The surface covered by this nanobody lay on a bacterial inorganic diphosphatase, where a helical stretch and several neighbouring loops present a mixture of hydrophobic, polar and charged side chains. All structures and outcomes described here were computational predictions, and none came from an experiment.

Target sequence: MNTRASRLSDLDPIDSANECINVVIETPRGARTKLAYDRERAAFVVKKVLPQGMSFPFDFGFIPSTAGDDGDPLDVLVLMDEPVPIGTVVPSRLIGVIEAVQTEKDGEEEENHRIIAVSEACELFAQVRKLADLPDAVTAQIEHFFISYNEQAGKKFEPTARSGRKRAEKILEQGRRRRGHRGRKKARAERSR

Starting nanobody sequence: EVQLLESGGGLVQAGDSLRLSCAASGRTFVFYDMGWFRQAPGKEREFVAAIDLGGSITYYADSVKGRFTISRDNAKNTVYLQMNSLKPEDTAIYYCAALPLFYSPGGVSAKDVEYWGQGTQVTVSS

Structure prediction before any mutation:
């Protein structure tokens, strides 16, 4: 038993045994109910139910011990043969990123990139090494999912680029640096309570 | 860019079984959930069954649940519909369908289907 991490969001972002990333799955492929990990509760909570006929196209989760501009861990779609239960840690390799800008209800724009990865255990997509290896129609459907998903919440999601593995790695490293800085601040604050 | 070709239809009697096959061509088959729809004379095309790209998650219309079984063989690029205990009400043209990724298989309307097969006739006599 590893007693080092009590929260899924604090796990190592890197699986050094397989030289890939760890992704914690929040919402499995096919689910209409979006789930998100609540760090404070150490539990998964319901965020919303998607409209009838709309579901996640692939397993959706986060890279632990990372932070985006908004302070939340980096989101990842994981290509995989079968959906997995929530909270499963899936060693995955990065293949690219859908870069996007999201306009919130109040009109504020934020970067909202979607990292794309393939599970190391995946057989169906073993030959997919880069985002360009996906048929254009498949990538377009992923983009349309997020566009529709955000419209239902009164938000605008605008894809701006489909970028490769190197860009995804840069986003990952930036997210690791942000979390390392924030992690030190949180640990100091938690001890002072 | 997925081409779908159904086979296995025919004339059978009520209570009989029949197995439909859908051969898919094109390199993108593994990226799609797959389904079967049917169209009875004078009716709109209706959902019958769906199976996710991995093969483990299935959905059925209430009218066929417990009698029909959908399966897929990704190595052969083939989808199957095993139809048991057939009724005259099952008479229809059966269509294989490639489903869009962002909808659940059971929630897809015929208008949202990405690729259709040509259809195969199933006729169940009383």
């Amino acid at each position: 038993m590893n007693t080092r991490a009590s929260r899924l969001s604090d796990l190592d972002p890197i699986d050094s045994a397989n030289e890939c990333i760890n992704v914690v799955i929040e919402t499995p492929r096919g689910a209409r109910t979006k789930l998100a990990y609540d760090r404070e509760r150490a539990a998964f909570v319901v965020k919303k139910v998607l409209p009838q006929g709309m579901s996640f196209p692939f397993d959706f989760g986060f890279i632990p011990s990372t932070a985006g501009d908004d302070g939340d861990p980096l989101d990842v779609l994981v290509l995989m043969d079968e959906p997995v239960p929530i909270g499963t840690v899936v060693p995955s390799r990065l293949i690219g990123v859908i870069e996007a800008v999201q306009t919130e209800k109040d009109g504020e724009e934020e970067e909202n990139h979607r990292i794309i990865a393939v599970s190391e255990a995946c057989e169906l997509f073993a030959q997919v090494r880069k985002l360009a290896d996906l048929p254009d129609a498949v990538t377009a459907q992923i983009e349309h999912f997020f566009i529709s998903y955000n419209e239902q919440a009164g938000k605008k999601f605008e894809p701006t680029a489909r970028s490769g593995r190197k860009r995804a790695e840069k986003i990952l490293e930036q997210g690791r640096r942000r979390r390392g800085h924030r992690g030190r601040k949180k640990a100091r604050a938690e001890r002072s309570r | 860019e997925v081409q779908l070709l159904e086979s296995g239809g025919g004339l059978v009697q009520a209570g009989d079984s029949l197995r439909l096959s859908c051969a898919a061509s094109g390199r993108t088959f593994v990226f799609y959930d797959m389904g079967w729809f049917r169209q009875a004379p004078g009716k709109e095309r209706e959902f019958v069954a769906a199976i996710d790209l991995g093969g483990s998650i299935t959905y059925y219309a209430d009218s066929v649940k417990g009698r029909f079984t959908i399966s897929r063989d990704n190595a052969k690029n083939t989808v199957y519909l095993q139809m048991n205990s057939l009724k005259p009400e099952d008479t229809a043209i059966y269509y294989c369908a490639a489903l869009p990724l962002f909808y659940s298989p059971g929630g897809v309307s015929a208008k949202d289907v990405e690729y259709w097969g040509q259809g195969t006739q199933v006729t169940v006599s009383s």

Residues were numbered sequentially along each chain, without an antibody numbering scheme. Each candidate was built on, and compared with, the best design so far, termed the template. Initially, the nanobody's CDR1 lay against target L124, F125 and P135, its CDR2 near R29 and E82, and its CDR3 along S55, Q141 and F145.

The first candidate, Y103M in CDR3, gave a predicted loss. The tyrosine had formed a backbone hydrogen bond to target S55, whereas the methionine variant could not be placed with confidence. Since methionine offers the same backbone groups, the side chain presumably mattered as well.

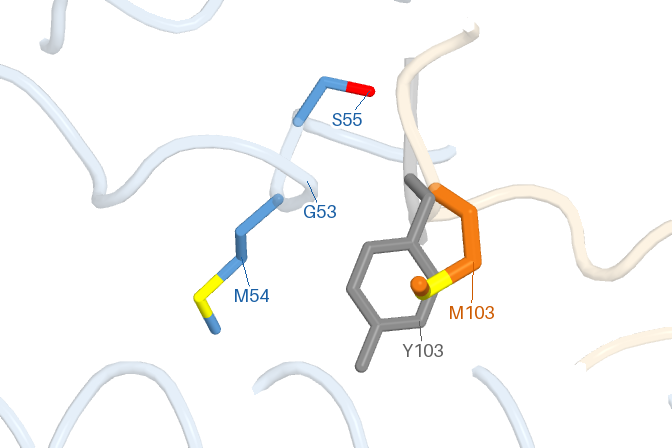
Y103M near target G53, M54 and S55, with the old side chain in gray, the new one in orange and target residues in blue. Only one of the repeated predictions is pictured each time, with dashes for its possible hydrogen bonds; the description keeps to bonds found in a majority of the models.

F102L, one position earlier, also brought a predicted loss. The phenylalanine had packed against target F145 and shared a main-chain hydrogen bond with S55. No reliable binding mode emerged with leucine, which may have supported this arrangement of the loop less well.

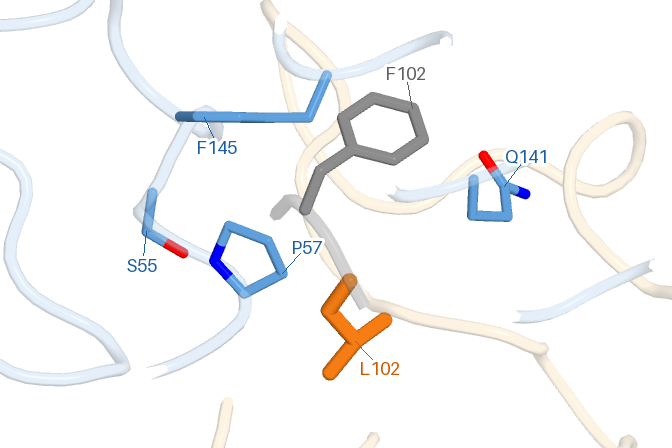
F102L with target S55, P57, Q141 and F145.

For D52E/G54Y in CDR2, the prediction was a loss. Binder D52 had formed a salt bridge with target R29, close to the like charge of E82, while binder G54 only grazed that region. The variant's placement was uncertain, and either the longer acid or the added ring could have crowded the site.

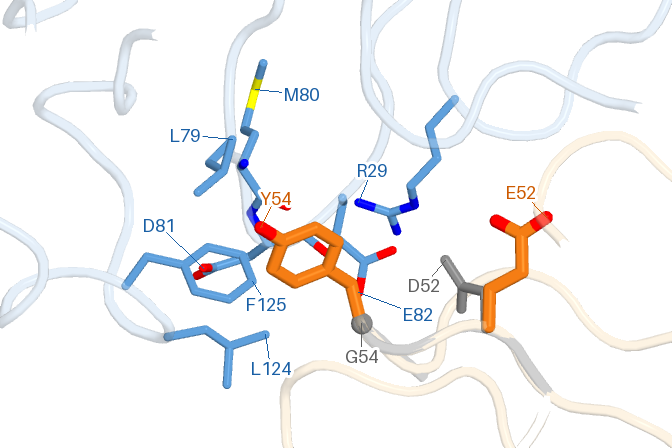
D52E/G54Y overlaid on the template's pose, near target R29, D81, E82 and L124.

Combining I57V in CDR2 with F102L produced a predicted loss. Binder I57 had rested on target P83, and valine offered less hydrocarbon for that contact. The candidate lacked a dependable pose, but so had F102L alone, leaving the effect of valine unknown.

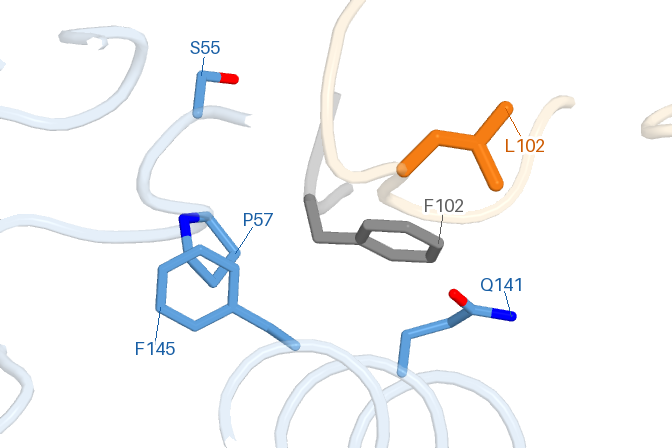
F102L, from I57V/F102L, beside target S55, P57, Q141 and F145.

Y103L was likewise a predicted loss. As with methionine, the complex became too uncertain to show whether the backbone bond to target S55 survived. Hydrophobicity alone thus seemed an inadequate replacement for the tyrosine ring.

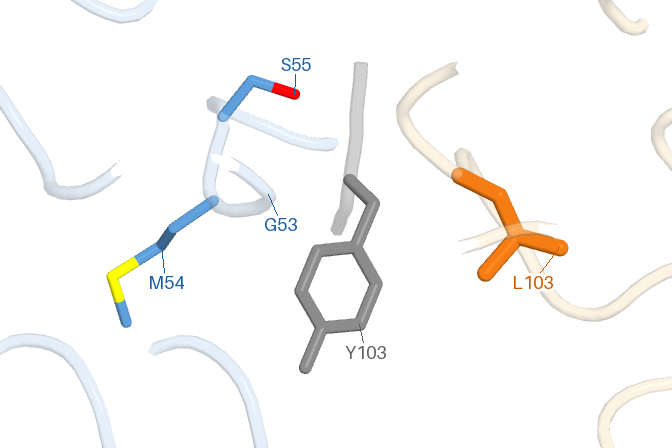
Y103L alongside target G53, M54 and S55.

A predicted loss followed Y32R/G55P, spanning CDR1 and CDR2. Binder Y32 had only brushed target A137 and Q141, and binder G55 had scarcely reached E82. Such marginal contacts did not explain why no convincing pose was found, although proline may have restricted the CDR2 backbone.

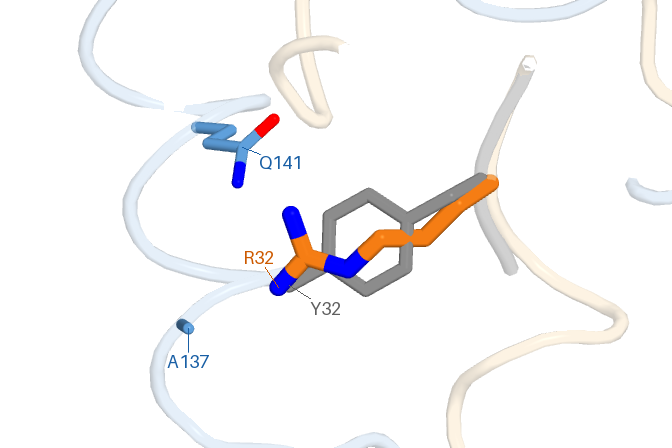
Y32R, from Y32R/G55P, overlaid on the template's pose near target A137 and Q141.

Y32V/G54N registered a predicted loss too, with no trustworthy placement. Both original binder residues had lain at the fringe of the contact. They may have served mainly to shape their loops, but the two effects could not be separated.

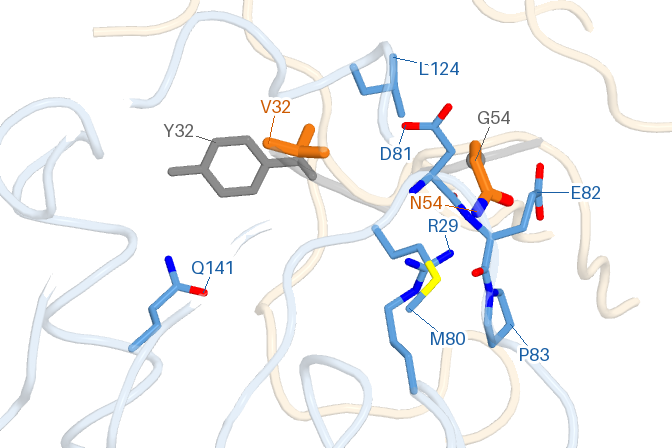
Y32V/G54N overlaid on the template's pose, with target residues including R29, E82, L124 and Q141.

L53Y/P105S, in CDR2 and CDR3, yielded a predicted gain and became the template. Binder L53 had packed on target R29 and F125. The tyrosine kept those contacts, reached F58 and L124, and hydrogen-bonded to R29 and the backbone of M80, a ring with a polar tip suiting this mixed site. Binder P105 had made no stable contact, whereas serine, which has the amide hydrogen that proline lacks, formed a main-chain hydrogen bond with target G53.

The pose also shifted. Binder I57 moved from target P83 to R29, binder P100 met A137 and V138, binder F31 left V138, and binder D52 no longer lay close to E82. Neither substitution could be credited alone.

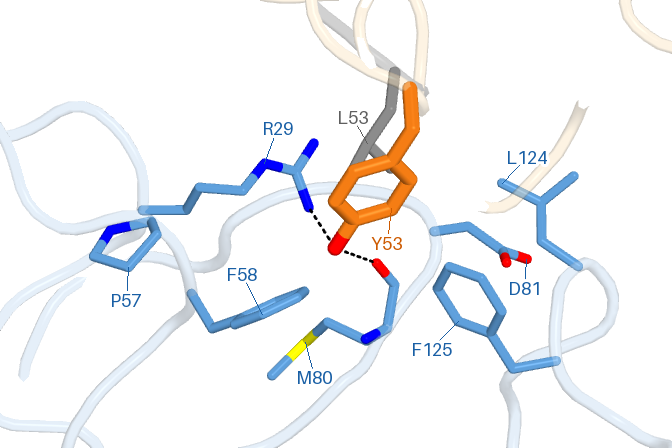
L53Y, from L53Y/P105S, among target R29, F58, M80, L124 and F125.

On this template, F31L in CDR1 caused a large predicted loss. The phenylalanine had covered a hydrophobic patch formed by target F125, V128, L134 and P135. The leucine variant had no well-defined pose, perhaps because its shorter, branched side chain fitted the patch poorly.

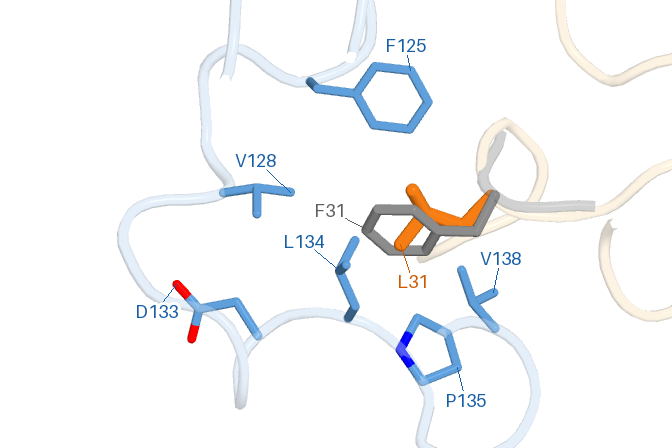
F31L facing target F125, V128, L134 and P135.

The predicted loss was also large for F31D/S105I, which could not be docked reliably. Aspartate would have brought a charge to the same nonpolar patch, and isoleucine might have disturbed the binder's main-chain bond to target G53. Either could have been responsible.

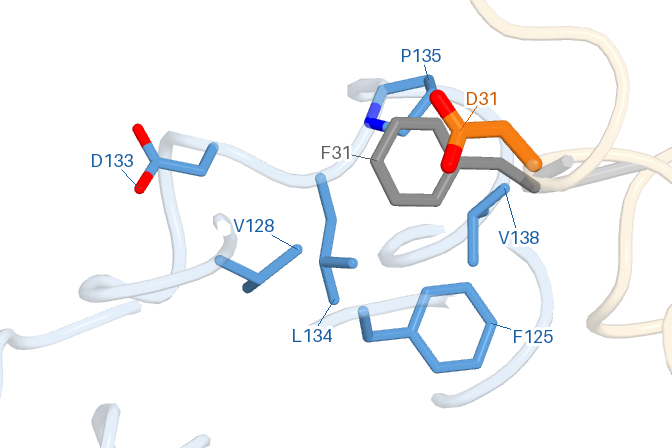
F31D, from F31D/S105I, overlaid on the template's pose near target F125, V128, L134 and P135.

G54R/L101Y led to a heavy predicted loss. In CDR3, L101 had nestled among target P57, F58, V138 and Q141, while binder G54 made only glancing contacts. Both replacements added bulk, and arginine would have placed a positive charge near target R29, but without a credible pose the cause remained open.

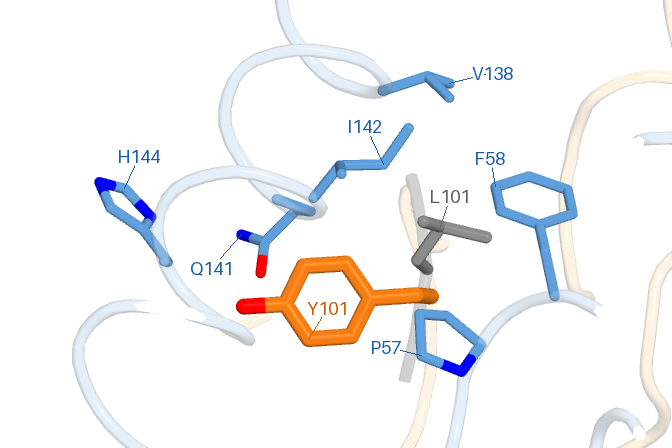
L101Y, from G54R/L101Y, overlaid on the template's pose among target P57, F58, V138 and Q141.

With F31K/Y103S came another large predicted loss and an unresolved complex. In this template, binder Y103 packed on target M54, H144 and F145 besides bonding to the S55 backbone. Serine was probably too small to cover that surface, and lysine's charge was a poor match for the patch around target F125.

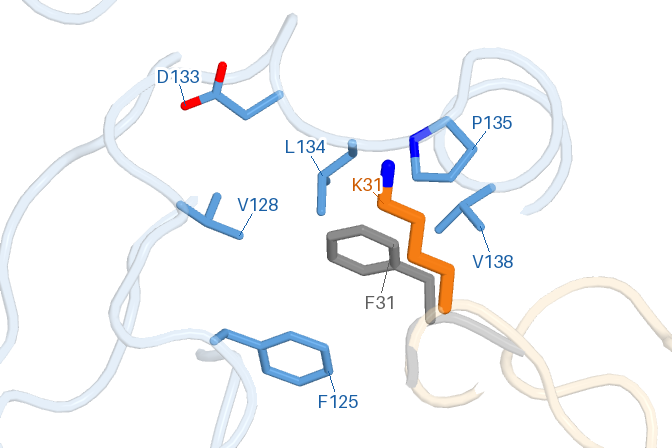
F31K, from F31K/Y103S, overlaid on the template's pose near target F125, V128, L134 and P135.

G54Y/Y103S showed a similarly steep predicted loss, again without a secure placement. It removed the ring that had rested on target H144 and F145 and put a bulky residue into CDR2. Every candidate replacing binder G54 had fared badly, although each had carried a second substitution.

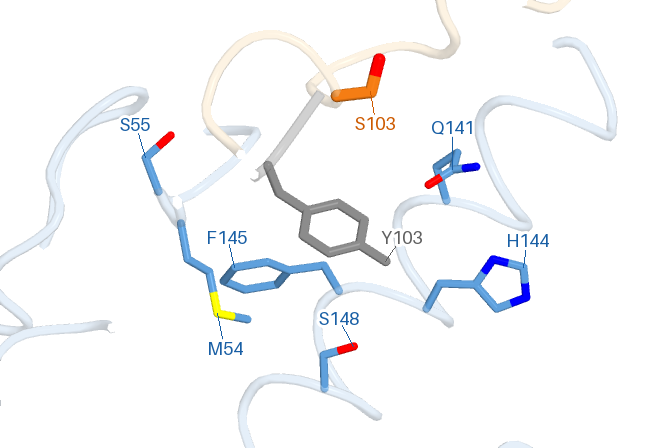
Y103S, from G54Y/Y103S, overlaid on the template's pose beside target M54, S55, H144 and F145.

V30P/F31M in CDR1 delivered a predicted gain and was carried forward. Proline packed on target L124, as valine had. Methionine retained the contacts with F125, V128 and P135, exchanging L134 for Q127. Its flexible, unbranched chain may have adapted to the patch better than leucine, and proline may have steadied the loop, but neither was tested alone. The gain came despite binder S56 losing its hydrogen bond to target E82, and binder P100 and L101 losing their packing on V138 and Q141, respectively.

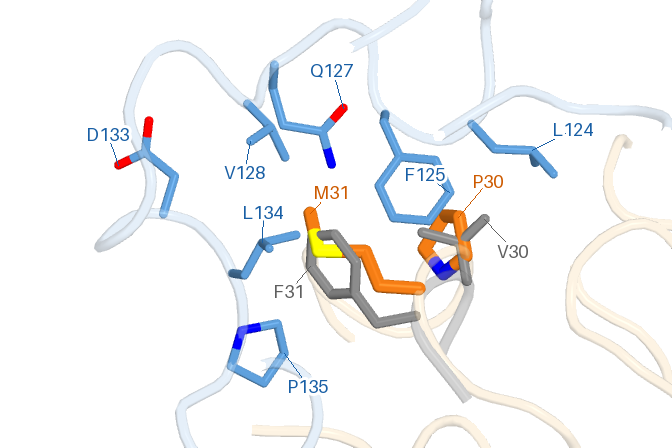
V30P/F31M against target L124, F125, Q127, V128 and P135.

F102I then gave a predicted gain and entered the template. By this stage binder F102 only skimmed target P57 and Q141, and isoleucine merely grazed P57. Binder P100 regained target V138, while binder Y59 lost a hydrogen bond to S55 and Y103 lost contact with S148. These changes did not clearly explain the result. The contrast with F102L might have reflected isoleucine's different branching, or the ring no longer packing on target F145.

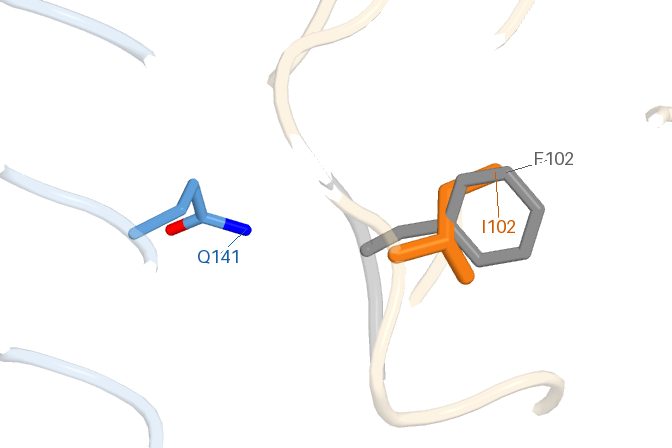
F102I near target Q141.

Y53F/Y103P incurred a severe predicted loss, leaving no persuasive pose. Phenylalanine lacked the hydroxyl with which binder Y53 could bond to target R29 and the M80 backbone. Proline at binder position 103 removed both the ring that lay on target M54, P57, H144 and F145 and the amide hydrogen available to S55. The damage could not be apportioned between them.

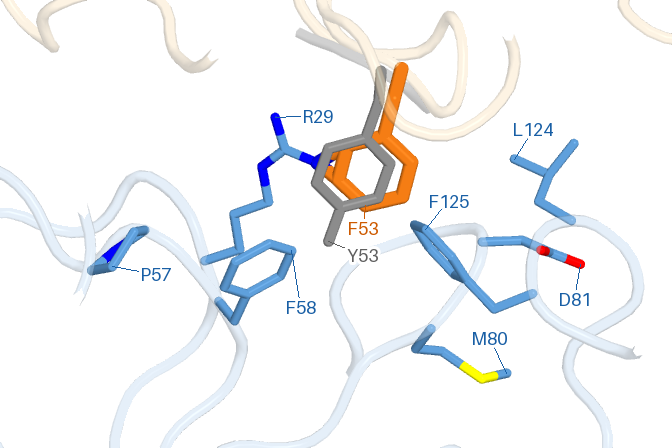
Y53F, from Y53F/Y103P, with target R29, M80, L124 and F125.

T28D/D112L, in CDR1 and CDR3, achieved a large predicted gain and was retained. Aspartate packed on target P135, as threonine had. Binder D112 had made no lasting contact, whereas leucine packed on target Q141, which binder Y103 now also reached. Closer packing around this helix was a plausible explanation, although the pairing left each substitution's share unknown.

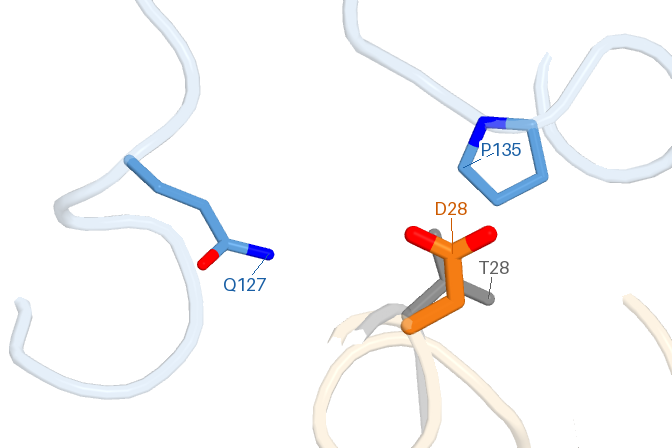
T28D, from T28D/D112L, beside target Q127 and P135.

This candidate was the best overall, with a confidently modelled interface and a large predicted gain over the starting nanobody, from which it differed by T28D/V30P/F31M/L53Y/F102I/P105S/D112L.

Final nanobody sequence: EVQLLESGGGLVQAGDSLRLSCAASGRDFPMYDMGWFRQAPGKEREFVAAIDYGGSITYYADSVKGRFTISRDNAKNTVYLQMNSLKPEDTAIYYCAALPLIYSSGGVSAKLVEYWGQGTQVTVSS

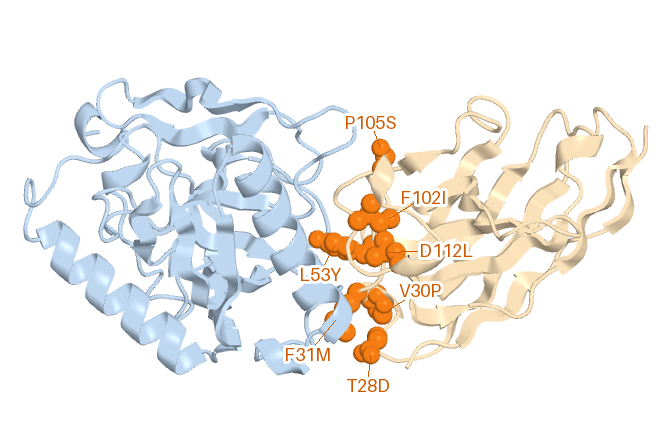
The final complex, with the target in pale blue, the nanobody in pale orange and side chains differing from the start as orange spheres.

Taken together, the predictions favored nonpolar packing framed by specific polar bonds. Around target R29, they favored aspartate at binder position 52 for the salt bridge and tyrosine at 53, able both to pack on L124 and F125 and to bond to R29 and the M80 backbone. The patch at target F125 and P135 accepted phenylalanine at binder position 31, or methionine alongside P30. In CDR3, the preferred arrangement placed P100, L101 and L112 against the helix bearing target Q141, laid the Y103 ring across M54, P57, H144 and F145, and used the backbones of binder Y103 and S105 to pair with target S55 and G53. Position 102 of the binder took isoleucine once its ring had become peripheral.

The predictions disfavored leucine at binder position 31, every tested replacement of Y103, and leucine at 102 in the starting pose. On the weaker evidence of paired substitutions, they also argued against a charge at binder position 31, a larger ring at 101, and replacing Y32 or the CDR2 glycines.